The binder covers a mostly helical surface of a molluscan 5'-deoxynucleotidase, HDDC2, along with the loop near the end of its chain. This surface mixes nonpolar patches with polar and charged side chains. The starting design, a 92-residue minibinder, meets it with several strands and a helix. All structures and binding outcomes here are a model's predictions, not measurements.

Target: MWQRVQRTGWVRKGVKRPESVADHMYRMAMMAMLAPPGLDVNKCIKMALVHDMAECIVGDLTPHDSITKEEKHKAEEAAMKEMCTLVGDGTGDQLLALWQDYEEQVSEEAKFVKDLDKLDMVMQAYEYEQLEERPKFLQEFFDSTEGKFVTDTGCAWKEHLDALRKNNVQNLFSDTELPNQKT

Starting design: SNIVGMLMIRVYVKMRIRNKGGVILLKVESLAFHYDTKGNIVGVIANIRAEDGEEFALTVKNLKAESTDADEQLKEIAKQVKKRYVEYLASR

Predicted structure:
Amino acid sequence: MWQRVQRTGWVRKGVKRPESVADHMYRMAMMAMLAPPGLDVNKCIKMALVHDMAECIVGDLTPHDSITKEEKHKAEEAAMKEMCTLVGDGTGDQLLALWQDYEEQVSEEAKFVKDLDKLDMVMQAYEYEQLEERPKFLQEFFDSTEGKFVTDTGCAWKEHLDALRKNNVQNLFSDTELPNQKT
Amino acid sequence: SNIVGMLMIRVYVKMRIRNKGGVILLKVESLAFHYDTKGNIVGVIANIRAEDGEEFALTVKNLKAESTDADEQLKEIAKQVKKRYVEYLASR
């Protein structure tokens, strides 16, 4: 059920085969396996899997849905509490704590996972632009994240993604003669 | 190597290598960047598909970026991937 919820942003832009919330969470968890030293990598992976579970239950609410940020948070928190009750005492408490940690954005793990959330979005936008041969038609997603990466790793990864997109990666791999063999 | 992260980006790009026998065409399907603790790219894996359907990876190790500019880093990476392919051919 929840693994098939489509991301509203892609649907609104007319992307032909939009990713699901579950697709997004899975890719974030795979990136989180590469958390830099000093972070709890298992926490990052679990947080990536959990951070949007409430969205699967209540749907992907946007600012256009006549709901305040506080109302959205309360609805998602209530959904998380209910789901975590069904899972079992120990496990449910852990899942809820991970979701709350992410929402608070105080821990270094939460900040890193938030950067992965933004990075996955712009990486996916770049892939759609390439697959649909529509350069920059998803520029608004890049604009929405400009200046919002906070970790060193997130910033570095975003810069290299931007450079690939800016340079038209095809030009980087254009025709090249074999290396000069002179000594 | 103190590799602390890897970012894999899907790309849909052709790589052409010109030699005396003509042009060799390859599809570059992804680039995986390996990073050190300071955020420098220190390696890359390029996943390649040849026209005959053969799939392989070209690994570039021990990159030493002379520039902190991402554009210049990508130009050097592309150059090294192409060089690695030439070495791959010679080893076959």
């Amino acid at each position: 059920m929840w693994q098939r919820v489509q991301r509203t942003g892609w649907v609104r832009k007319g992307v032909k085969r939009p990713e699901s919330v579950a697709d997004h969470m899975y890719r974030m968890a795979m990136m989180a396996m590469l958390a830099p030293p000093g972070l709890d990598v298992n926490k990052c992976i679990k947080m990536a899997l959990v951070h949007d579970m409430a969205e699967c239950i209540v749907g992907d609410l946007t600012p256009h849905d006549s709901i305040t940020k506080e109302e959205k948070h309360k609805a998602e928190e209530a959904a998380m509490k209910e789901m975590c009750t069904l899972v079992g005492d120990g496990t449910g408490d852990q899942l809820l704590a991970l979701w709350q940690d992410y929402e608070e954005q105080v821990s270094e793990e939460a900040k890193f996972v938030k950067d992965l959330d933004k990075l996955d979005m712009v990486m996916q936008a770049y892939e759609y632009e390439q697959l649909e041969e529509r350069p920059k038609f998803l520029q608004e997603f890049f604009d929405s994240t400009e200046g919002k990466f906070v970790t060193d790793t997130g910033c570095a990864w975003k810069e290299h993604l931007d450079a690939l997109r800016k340079n038209n990666v095809q030009n980087l791999f254009s025709d090249t003669e074999l290396p000069n063999q002179k000594t | 190597s103190n590799i602390v992260g890897m970012l894999m980006i899907r790309v849909y790009v052709k790589m052409r290598i010109r030699n005396k026998g003509g042009v060799i065409l390859l599809k570059v399907e992804s680039l995986a960047f390996h990073y050190d603790t300071k955020g420098n790219i220190v390696g890359v894996i390029a996943n390649i598909r040849a026209e005959d359907g053969e799939e392989f990876a070209l690994t570039v190790k021990n990159l030493k970026a002379e520039s902190t500019d991402a554009d210049e880093q990508l130009k050097e990476i592309a150059k090294q991937v192409k060089k690695r392919y030439v070495e791959y051919l010679a080893s076959r």

Mutations are always in the binder. Residues numbered above 100 are the target's, and lower numbers are the binder's unless stated otherwise. Each design is compared with the working design, the best so far, which at first is the starting design.

## Design 1: A charge in the first strand

What happens on changing valine 11 to arginine?

Prediction: The mutation is predicted to be harmful. Val11 rests against Val169, a nonpolar pairing that this design may rely on. With arginine, the model cannot place the binder reliably, so the cause stays uncertain. The starting design is kept.

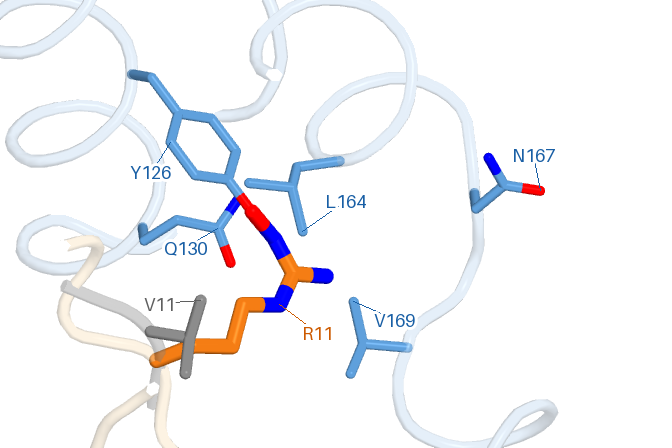
Valine 11 to arginine near Tyr126, Gln130 and Val169, with the old side chain gray, the new one orange and target residues blue. Here and below, any dashes link polar atoms that lie close in one sampled model; a bond that most other predictions lack is treated as absent in the text.

## Design 2: One strand and two loops

What about arginine 10 to phenylalanine, lysine 14 to arginine and threonine 37 to glutamate?

Prediction: The set is predicted to be very harmful, and no dependable pose emerges. In the working design, Arg10 forms a salt bridge with Glu127, Lys14 makes a backbone hydrogen bond with Gln170, and Thr37 touches the target's Pro37. Phenylalanine cannot form that salt bridge, which may contribute.

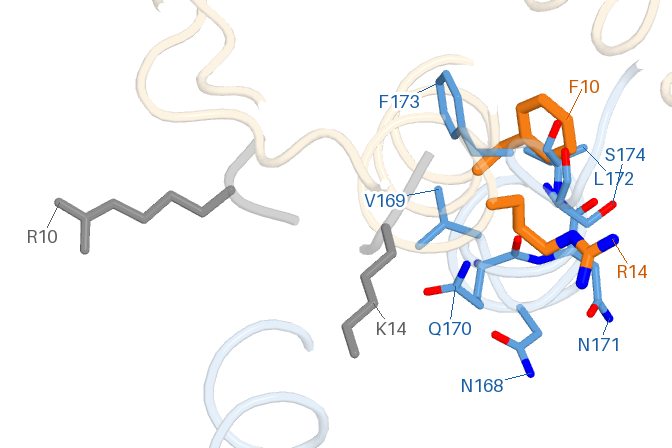
Arginine 10 to phenylalanine and lysine 14 to arginine, laid onto the earlier pose, with the target's Asn168 to Ser174.

## Design 3: A flexible side chain in the helix

How does leucine 74 to methionine fare?

Prediction: This mutation is predicted to be helpful and enters the working design. Like leucine, methionine lies against Ala163 and Leu164, but it trades Leu172 for His160. Leu7 also gains the target's Met31, and the first strand's hydrogen bonds to Glu127 and Gln130 rearrange. The benefit may come from this wider adjustment as much as from methionine itself.

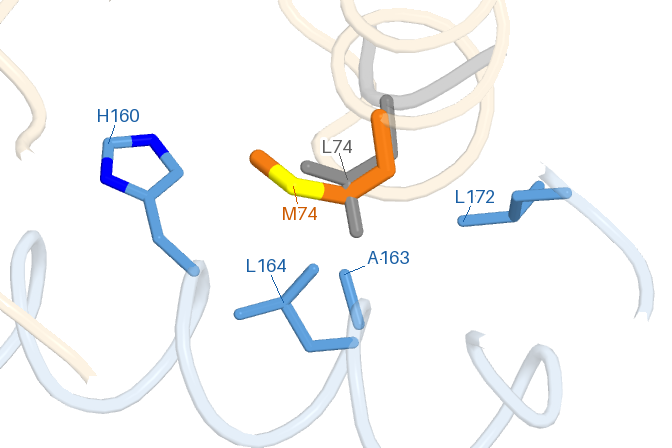
Leucine 74 to methionine among His160, Ala163, Leu164 and Leu172.

## Design 4: An arginine and two rings

What follows from arginine 10 to lysine, phenylalanine 33 to lysine and tyrosine 35 to phenylalanine?

Prediction: Together they are predicted to be very harmful, leaving the binder's position uncertain. Arg10 pairs with Glu127 near the target's like-charged Arg27, and lysine keeps that charge. Perhaps more costly, a charge replaces the Phe33 ring against nonpolar Leu164, and Tyr35, which hydrogen bonds to His160, loses its hydroxyl.

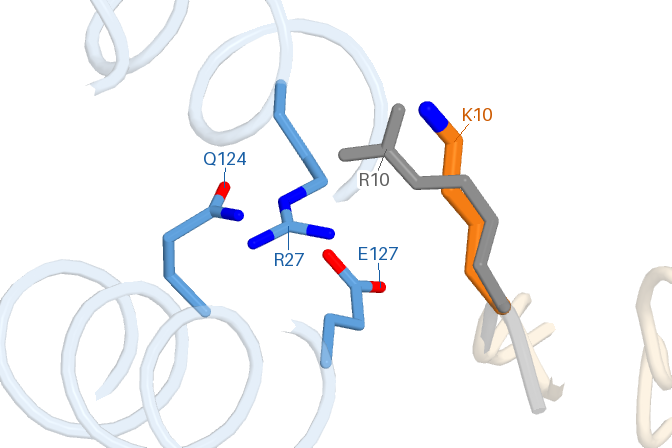
Arginine 10 to lysine beside the target's Arg27, Gln124 and Glu127.

## Design 5: Polar and nonpolar swaps

What do isoleucine 17 to leucine, aspartate 71 to leucine and alanine 78 to glutamine do?

Prediction: The trio is predicted to be very harmful and yields no trustworthy pose. Ile17 normally lies against Thr176 and Leu178. Leucine cannot reproduce Asp71's salt bridge to Lys166 or its hydrogen bond to Asn167, and glutamine may be too large where Ala78 meets Leu172 and Phe173.

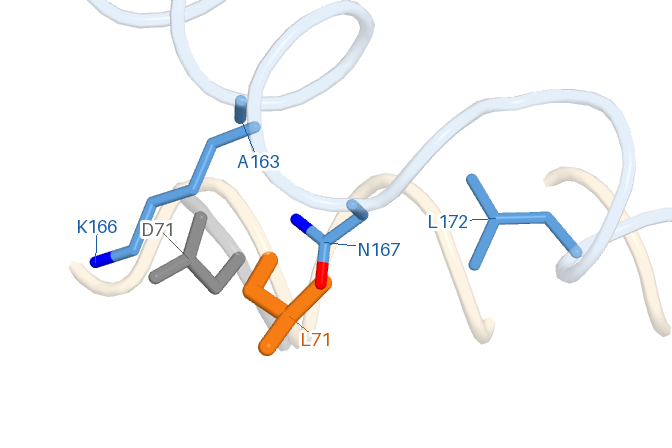
Aspartate 71 to leucine, laid onto the earlier pose, near Lys166 and Asn167.

## Design 6: Two valines and a lysine

How about valine 4 to glutamate, lysine 14 to arginine and valine 44 to alanine?

Prediction: This combination is predicted to be harmful, though the mutated sites offer little explanation. Position 4 only grazes the target, position 14 keeps its backbone bond to Gln170, and position 44 has no lasting contact either way. Elsewhere, Leu7 loses the target's Met31 and the first strand's backbone bonds shift.

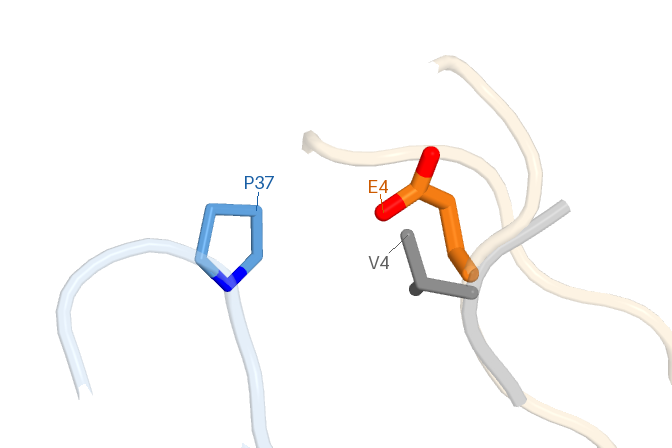
Valine 4 to glutamate near the target's Pro37.

## Design 7: Shorter branches and a charge reversal

What comes of lysine 14 to glutamate, isoleucine 17 to valine and leucine 31 to valine?

Prediction: These mutations are predicted to be harmful. Glu14 loses the backbone bond to Gln170 and just brushes the like-charged Asp175. Val17 keeps Leu178 but loses Thr176, and while Val31 still meets Phe173, Val13 no longer does. A looser hold on the target's loop is a plausible cause.

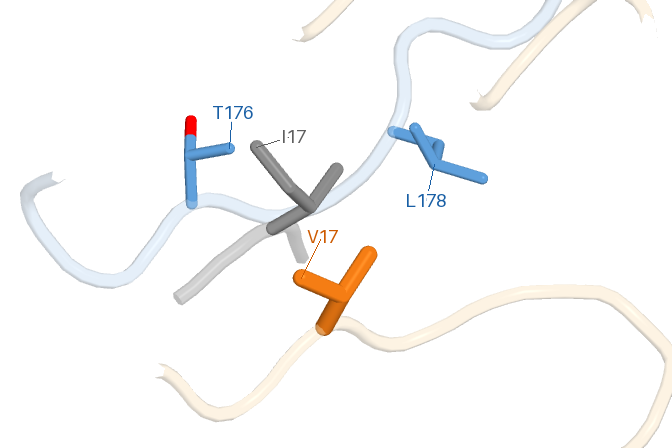
Isoleucine 17 to valine beside Thr176 and Leu178.

## Design 8: A loop and two helix sites

What is the effect of asparagine 19 to aspartate, methionine 74 to leucine and tyrosine 85 to isoleucine?

Prediction: The set is predicted to be helpful, and all three mutations are carried forward. The restored Leu74 meets Leu164, Asn167 and Leu172, giving up His160 and Ala163. Asp19 leaves Leu178 and skims Glu177, while position 85 has no stable contact before or after. Leu7 gains Leu119 and Val11 gains Leu164, so better nonpolar packing may help, but no single mutation can be credited.

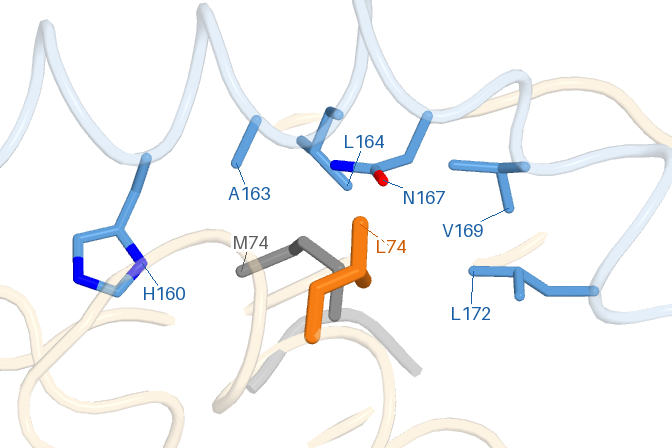
Methionine 74 to leucine near His160, Leu164, Asn167 and Leu172.

## Design 9: Moving rings and charges

How do tyrosine 12 to lysine, leucine 31 to tyrosine and lysine 82 to asparagine fare?

Prediction: They are predicted to be very harmful. Lys12 keeps Leu131 and gains a salt bridge to Glu133, but loses tyrosine's hydrogen bonds to Glu127 and Gln130. Tyr31 and Asn82 both still touch Phe173, and Asn82 bonds to the backbone of Leu172. Losing the tyrosine at 12 may outweigh the new polar contacts.

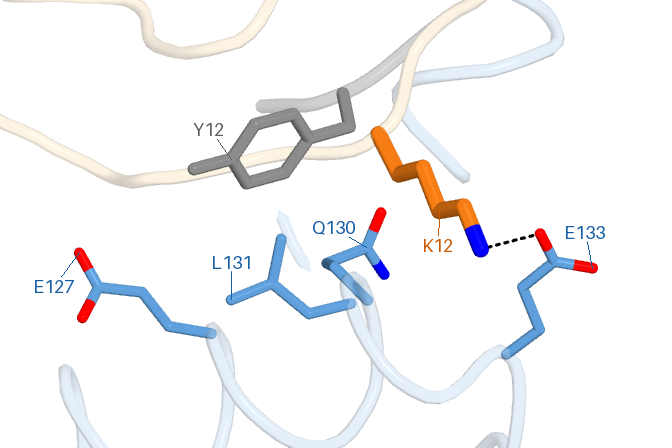
Tyrosine 12 to lysine among Glu127, Gln130, Leu131 and Glu133.

## Design 10: Reversing a loop charge

Does glutamate 66 to lysine matter?

Prediction: This lone mutation is predicted to be very harmful. Neither side chain has a lasting target contact, so the effect is presumably indirect. Arg10 regains its salt bridge to Glu127 but sits near the target's Arg27. Val11 loses Leu164, and Arg10 and Tyr12 lose their backbone bonds to Gln130.

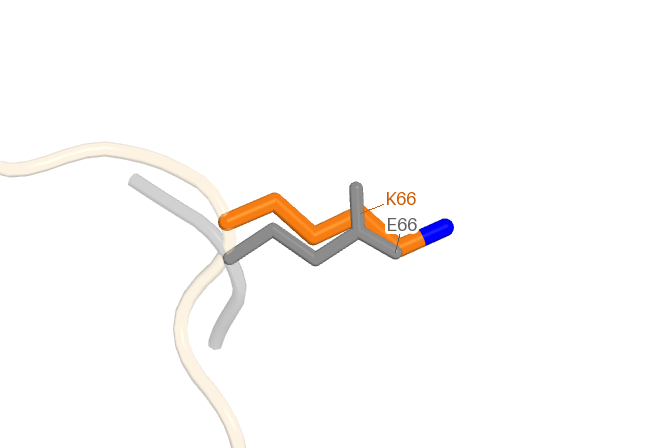
Glutamate 66 to lysine, with no target residue close enough to draw.

## Design 11: Branching in the first strand

What about methionine 8 to isoleucine?

Prediction: The swap is predicted to be very harmful. Both side chains only graze Met123, but Leu7 loses Leu119, Val11 loses Leu164 and Lys14 loses a salt bridge to Glu133. The branched side chain may alter how the strand sits, and new contacts with Glu127 apparently do not compensate.

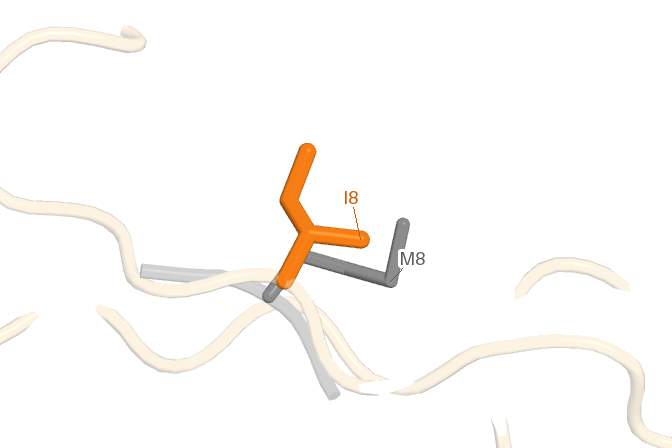
Methionine 8 to isoleucine, with no target residue close enough to draw.

## Design 12: Three larger side chains

What happens with valine 11 to phenylalanine, alanine 70 to leucine and aspartate 71 to glutamate?

Prediction: The enlargements are predicted to be very harmful. Phe11 keeps valine's partners, Tyr126, Leu164 and Val169, and Leu70 trades His160 for Ala163. Glu71 retains the Lys166 salt bridge but not the Asn167 hydrogen bond. Leu7 loses the target's Met31 and Leu119, and Ile9 loses Leu161, suggesting that the added bulk shifts the first strand.

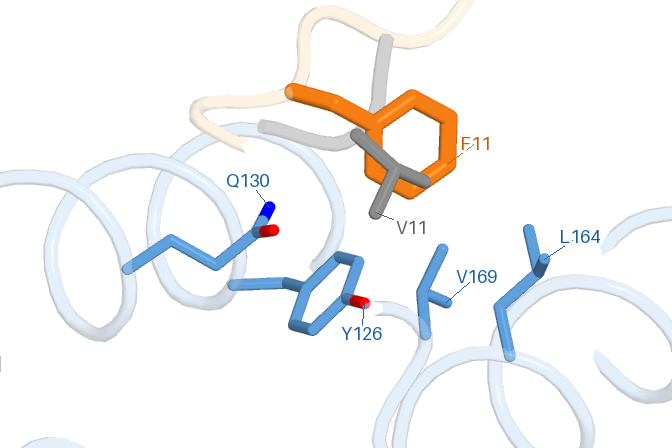
Valine 11 to phenylalanine among Tyr126, Gln130, Leu164 and Val169.

## Design 13: Two leucines and an alanine

How about methionine 8 to leucine, lysine 20 to alanine and alanine 90 to leucine?

Prediction: As a group they are predicted to be very harmful. Leu90 gains nonpolar contacts with Leu178 and Pro179, Ala20 loses Glu177, and position 8 still only brushes Met123. As in Design 11, replacing Met8 coincides with Val11 losing Leu164, so the first strand may again be disturbed.

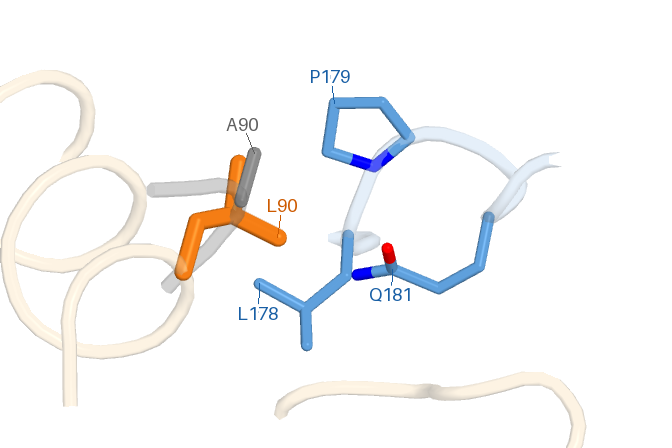
Alanine 90 to leucine beside Leu178, Pro179 and Gln181.

## Design 14: From amide to acid

What does asparagine 62 to aspartate do?

Prediction: The mutation is predicted to be very harmful. Neither residue keeps contact with the target, so direct interactions do not explain this. Leu7 loses the target's Met31 and Leu119, and Val11 loses Leu164, which hints at an indirect change in fit.

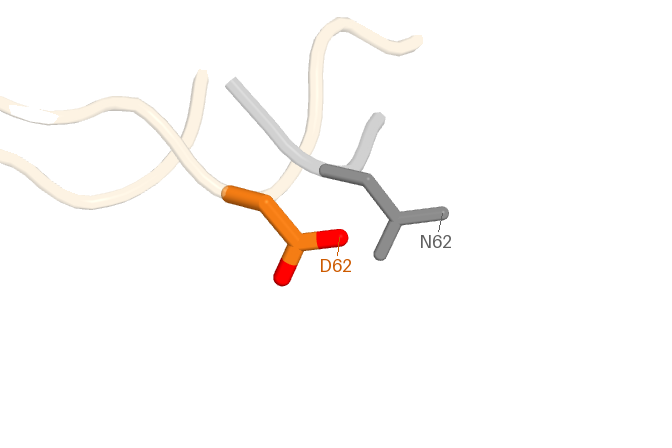
Asparagine 62 to aspartate, with no target residue close enough to draw.

## Design 15: Modest changes in size

What follows from valine 13 to isoleucine, lysine 38 to alanine and alanine 70 to serine?

Prediction: This set is predicted to be very harmful. Ile13 adds Phe173 to its contacts with Val169 and Gln170, but Ala38 loses a faint touch on Ala156 and Ser70 loses His160. Perhaps more important, Leu7 parts from the target's Met31 and Leu119, and Ile9 from Leu161.

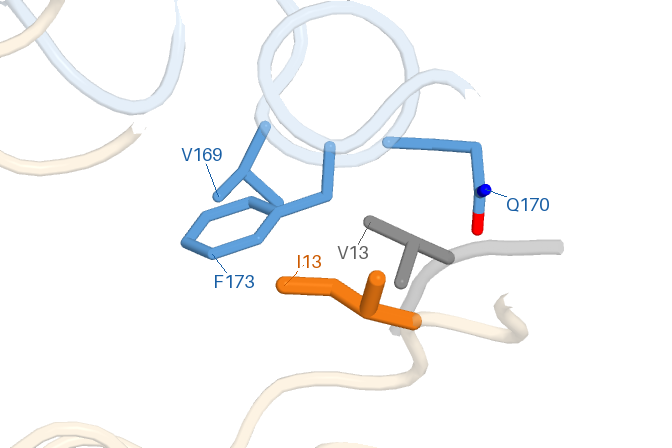
Valine 13 to isoleucine near Val169, Gln170 and Phe173.

## Design 16: Bulk at the edges

How do methionine 6 to phenylalanine, lysine 20 to arginine and leucine 89 to tryptophan fare?

Prediction: The three are predicted to be very harmful. Phe6 makes firmer contact with the target's Leu34, Arg20 leaves Glu177 to skim Asn180, and Trp89, like leucine, hardly reaches Leu178. The gain at the edge may not repay Leu7's loss of the target's Met31 and Trp157, or Ile9's loss of Leu161.

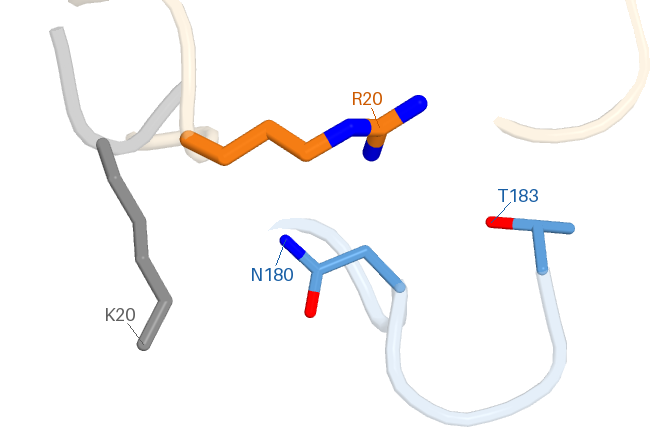
Lysine 20 to arginine near Asn180 and Thr183, with the old binder laid onto the new pose.

## Design 17: Two aromatics and a shorter amide

What comes of isoleucine 9 to tyrosine, glutamine 73 to asparagine and lysine 82 to phenylalanine?

Prediction: The combination is predicted to be very harmful, and the model settles on no reliable pose. Ile9 nestles among Met123, Tyr126, Leu161 and Leu164, where tyrosine may not fit. Gln73 only grazes His160, while Lys82 lies against Phe173, where a rigid ring could also be to blame.

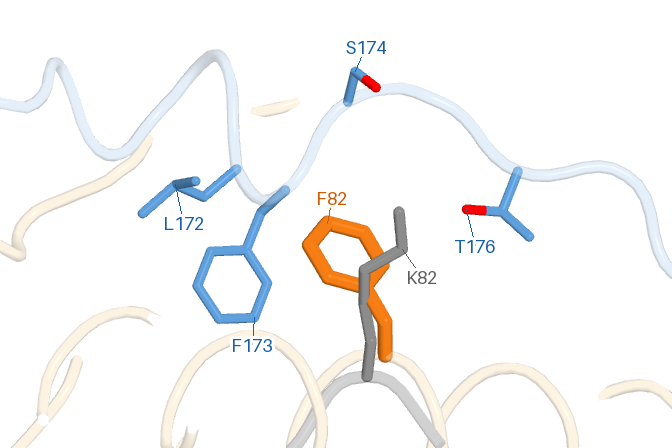
Lysine 82 to phenylalanine, laid onto the earlier pose, near Leu172, Phe173, Ser174 and Thr176.

## Design 18: Two arginines and a tyrosine

What is the effect of valine 11 to arginine, lysine 14 to arginine and leucine 26 to tyrosine?

Prediction: Together they are predicted to be helpful, and all join the working design. Arg11 gives up Leu164 but keeps Val169 and hydrogen bonds to Tyr126, plausibly using both its nonpolar stem and its polar tip. Arg14 keeps the backbone bond to Gln170 without the Glu133 salt bridge, and Tyr26 just reaches Leu178. Arg11 alone is predicted to be harmful in Design 1, and Arg14 appears in two unfavorable sets, so their value seems to depend on the surrounding sequence.

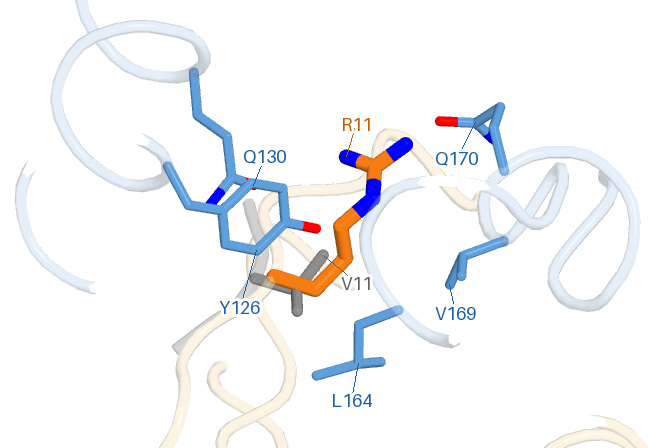
Valine 11 to arginine among Tyr126, Gln130, Leu164, Val169 and Gln170.

## The resulting binder

Design 18 is the best overall, predicted to bind far better than the starting design and with a confidently modelled interface. It differs from the start by Arg11, Arg14, Asp19, Tyr26 and Ile85.

Final design: SNIVGMLMIRRYVRMRIRDKGGVILYKVESLAFHYDTKGNIVGVIANIRAEDGEEFALTVKNLKAESTDADEQLKEIAKQVKKRIVEYLASR

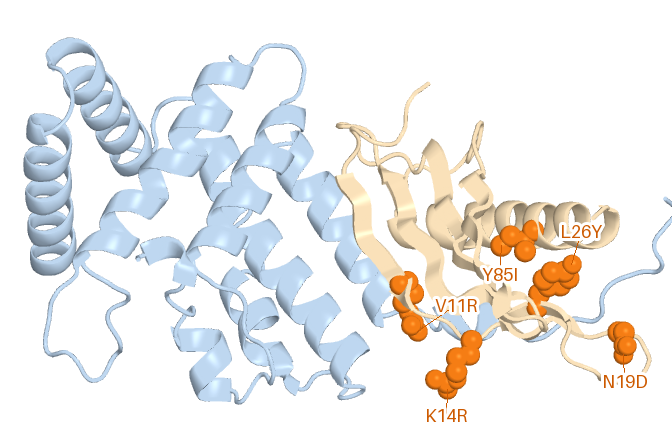
The final complex, with the target pale blue, the binder pale orange and the side chains that differ from the start as orange spheres.

## What this target wants

The predictions favor a snugly seated first strand. Aliphatic Leu7 meets the target's Met31, Leu119, Met123 and Trp157, and Ile9 meets Tyr126, Leu161 and Leu164. Tyr12 supplies a ring and hydrogen bonds at Glu127 and Gln130. Position 11 covers Val169 with valine or, in the right setting, arginine.

Nonpolar side chains at 33 and 74 cover Leu164, with leucine or methionine serving at 74, and Asp71 supplies an acid for Lys166. Met15, Leu31, small Ala78, Val81 and the stem of Lys82 surround Phe173. Arg16 and Arg18 pair with Asp175 and bond backbone to backbone with the target's loop, while Ile17 rests on Leu178. Many of these positions are never varied alone, so their roles are inferred from the modelled contacts.

The predictions disfavor isoleucine at 8, aspartate at 62 and lysine at 66, although these sites have little or no target contact. Less certainly, they disfavor large rings at 9 and 11, a charge at 33 and the loss of Tyr12 or Asp71. Above all, they favor preserving the first strand's nonpolar packing over adding contacts at the edges.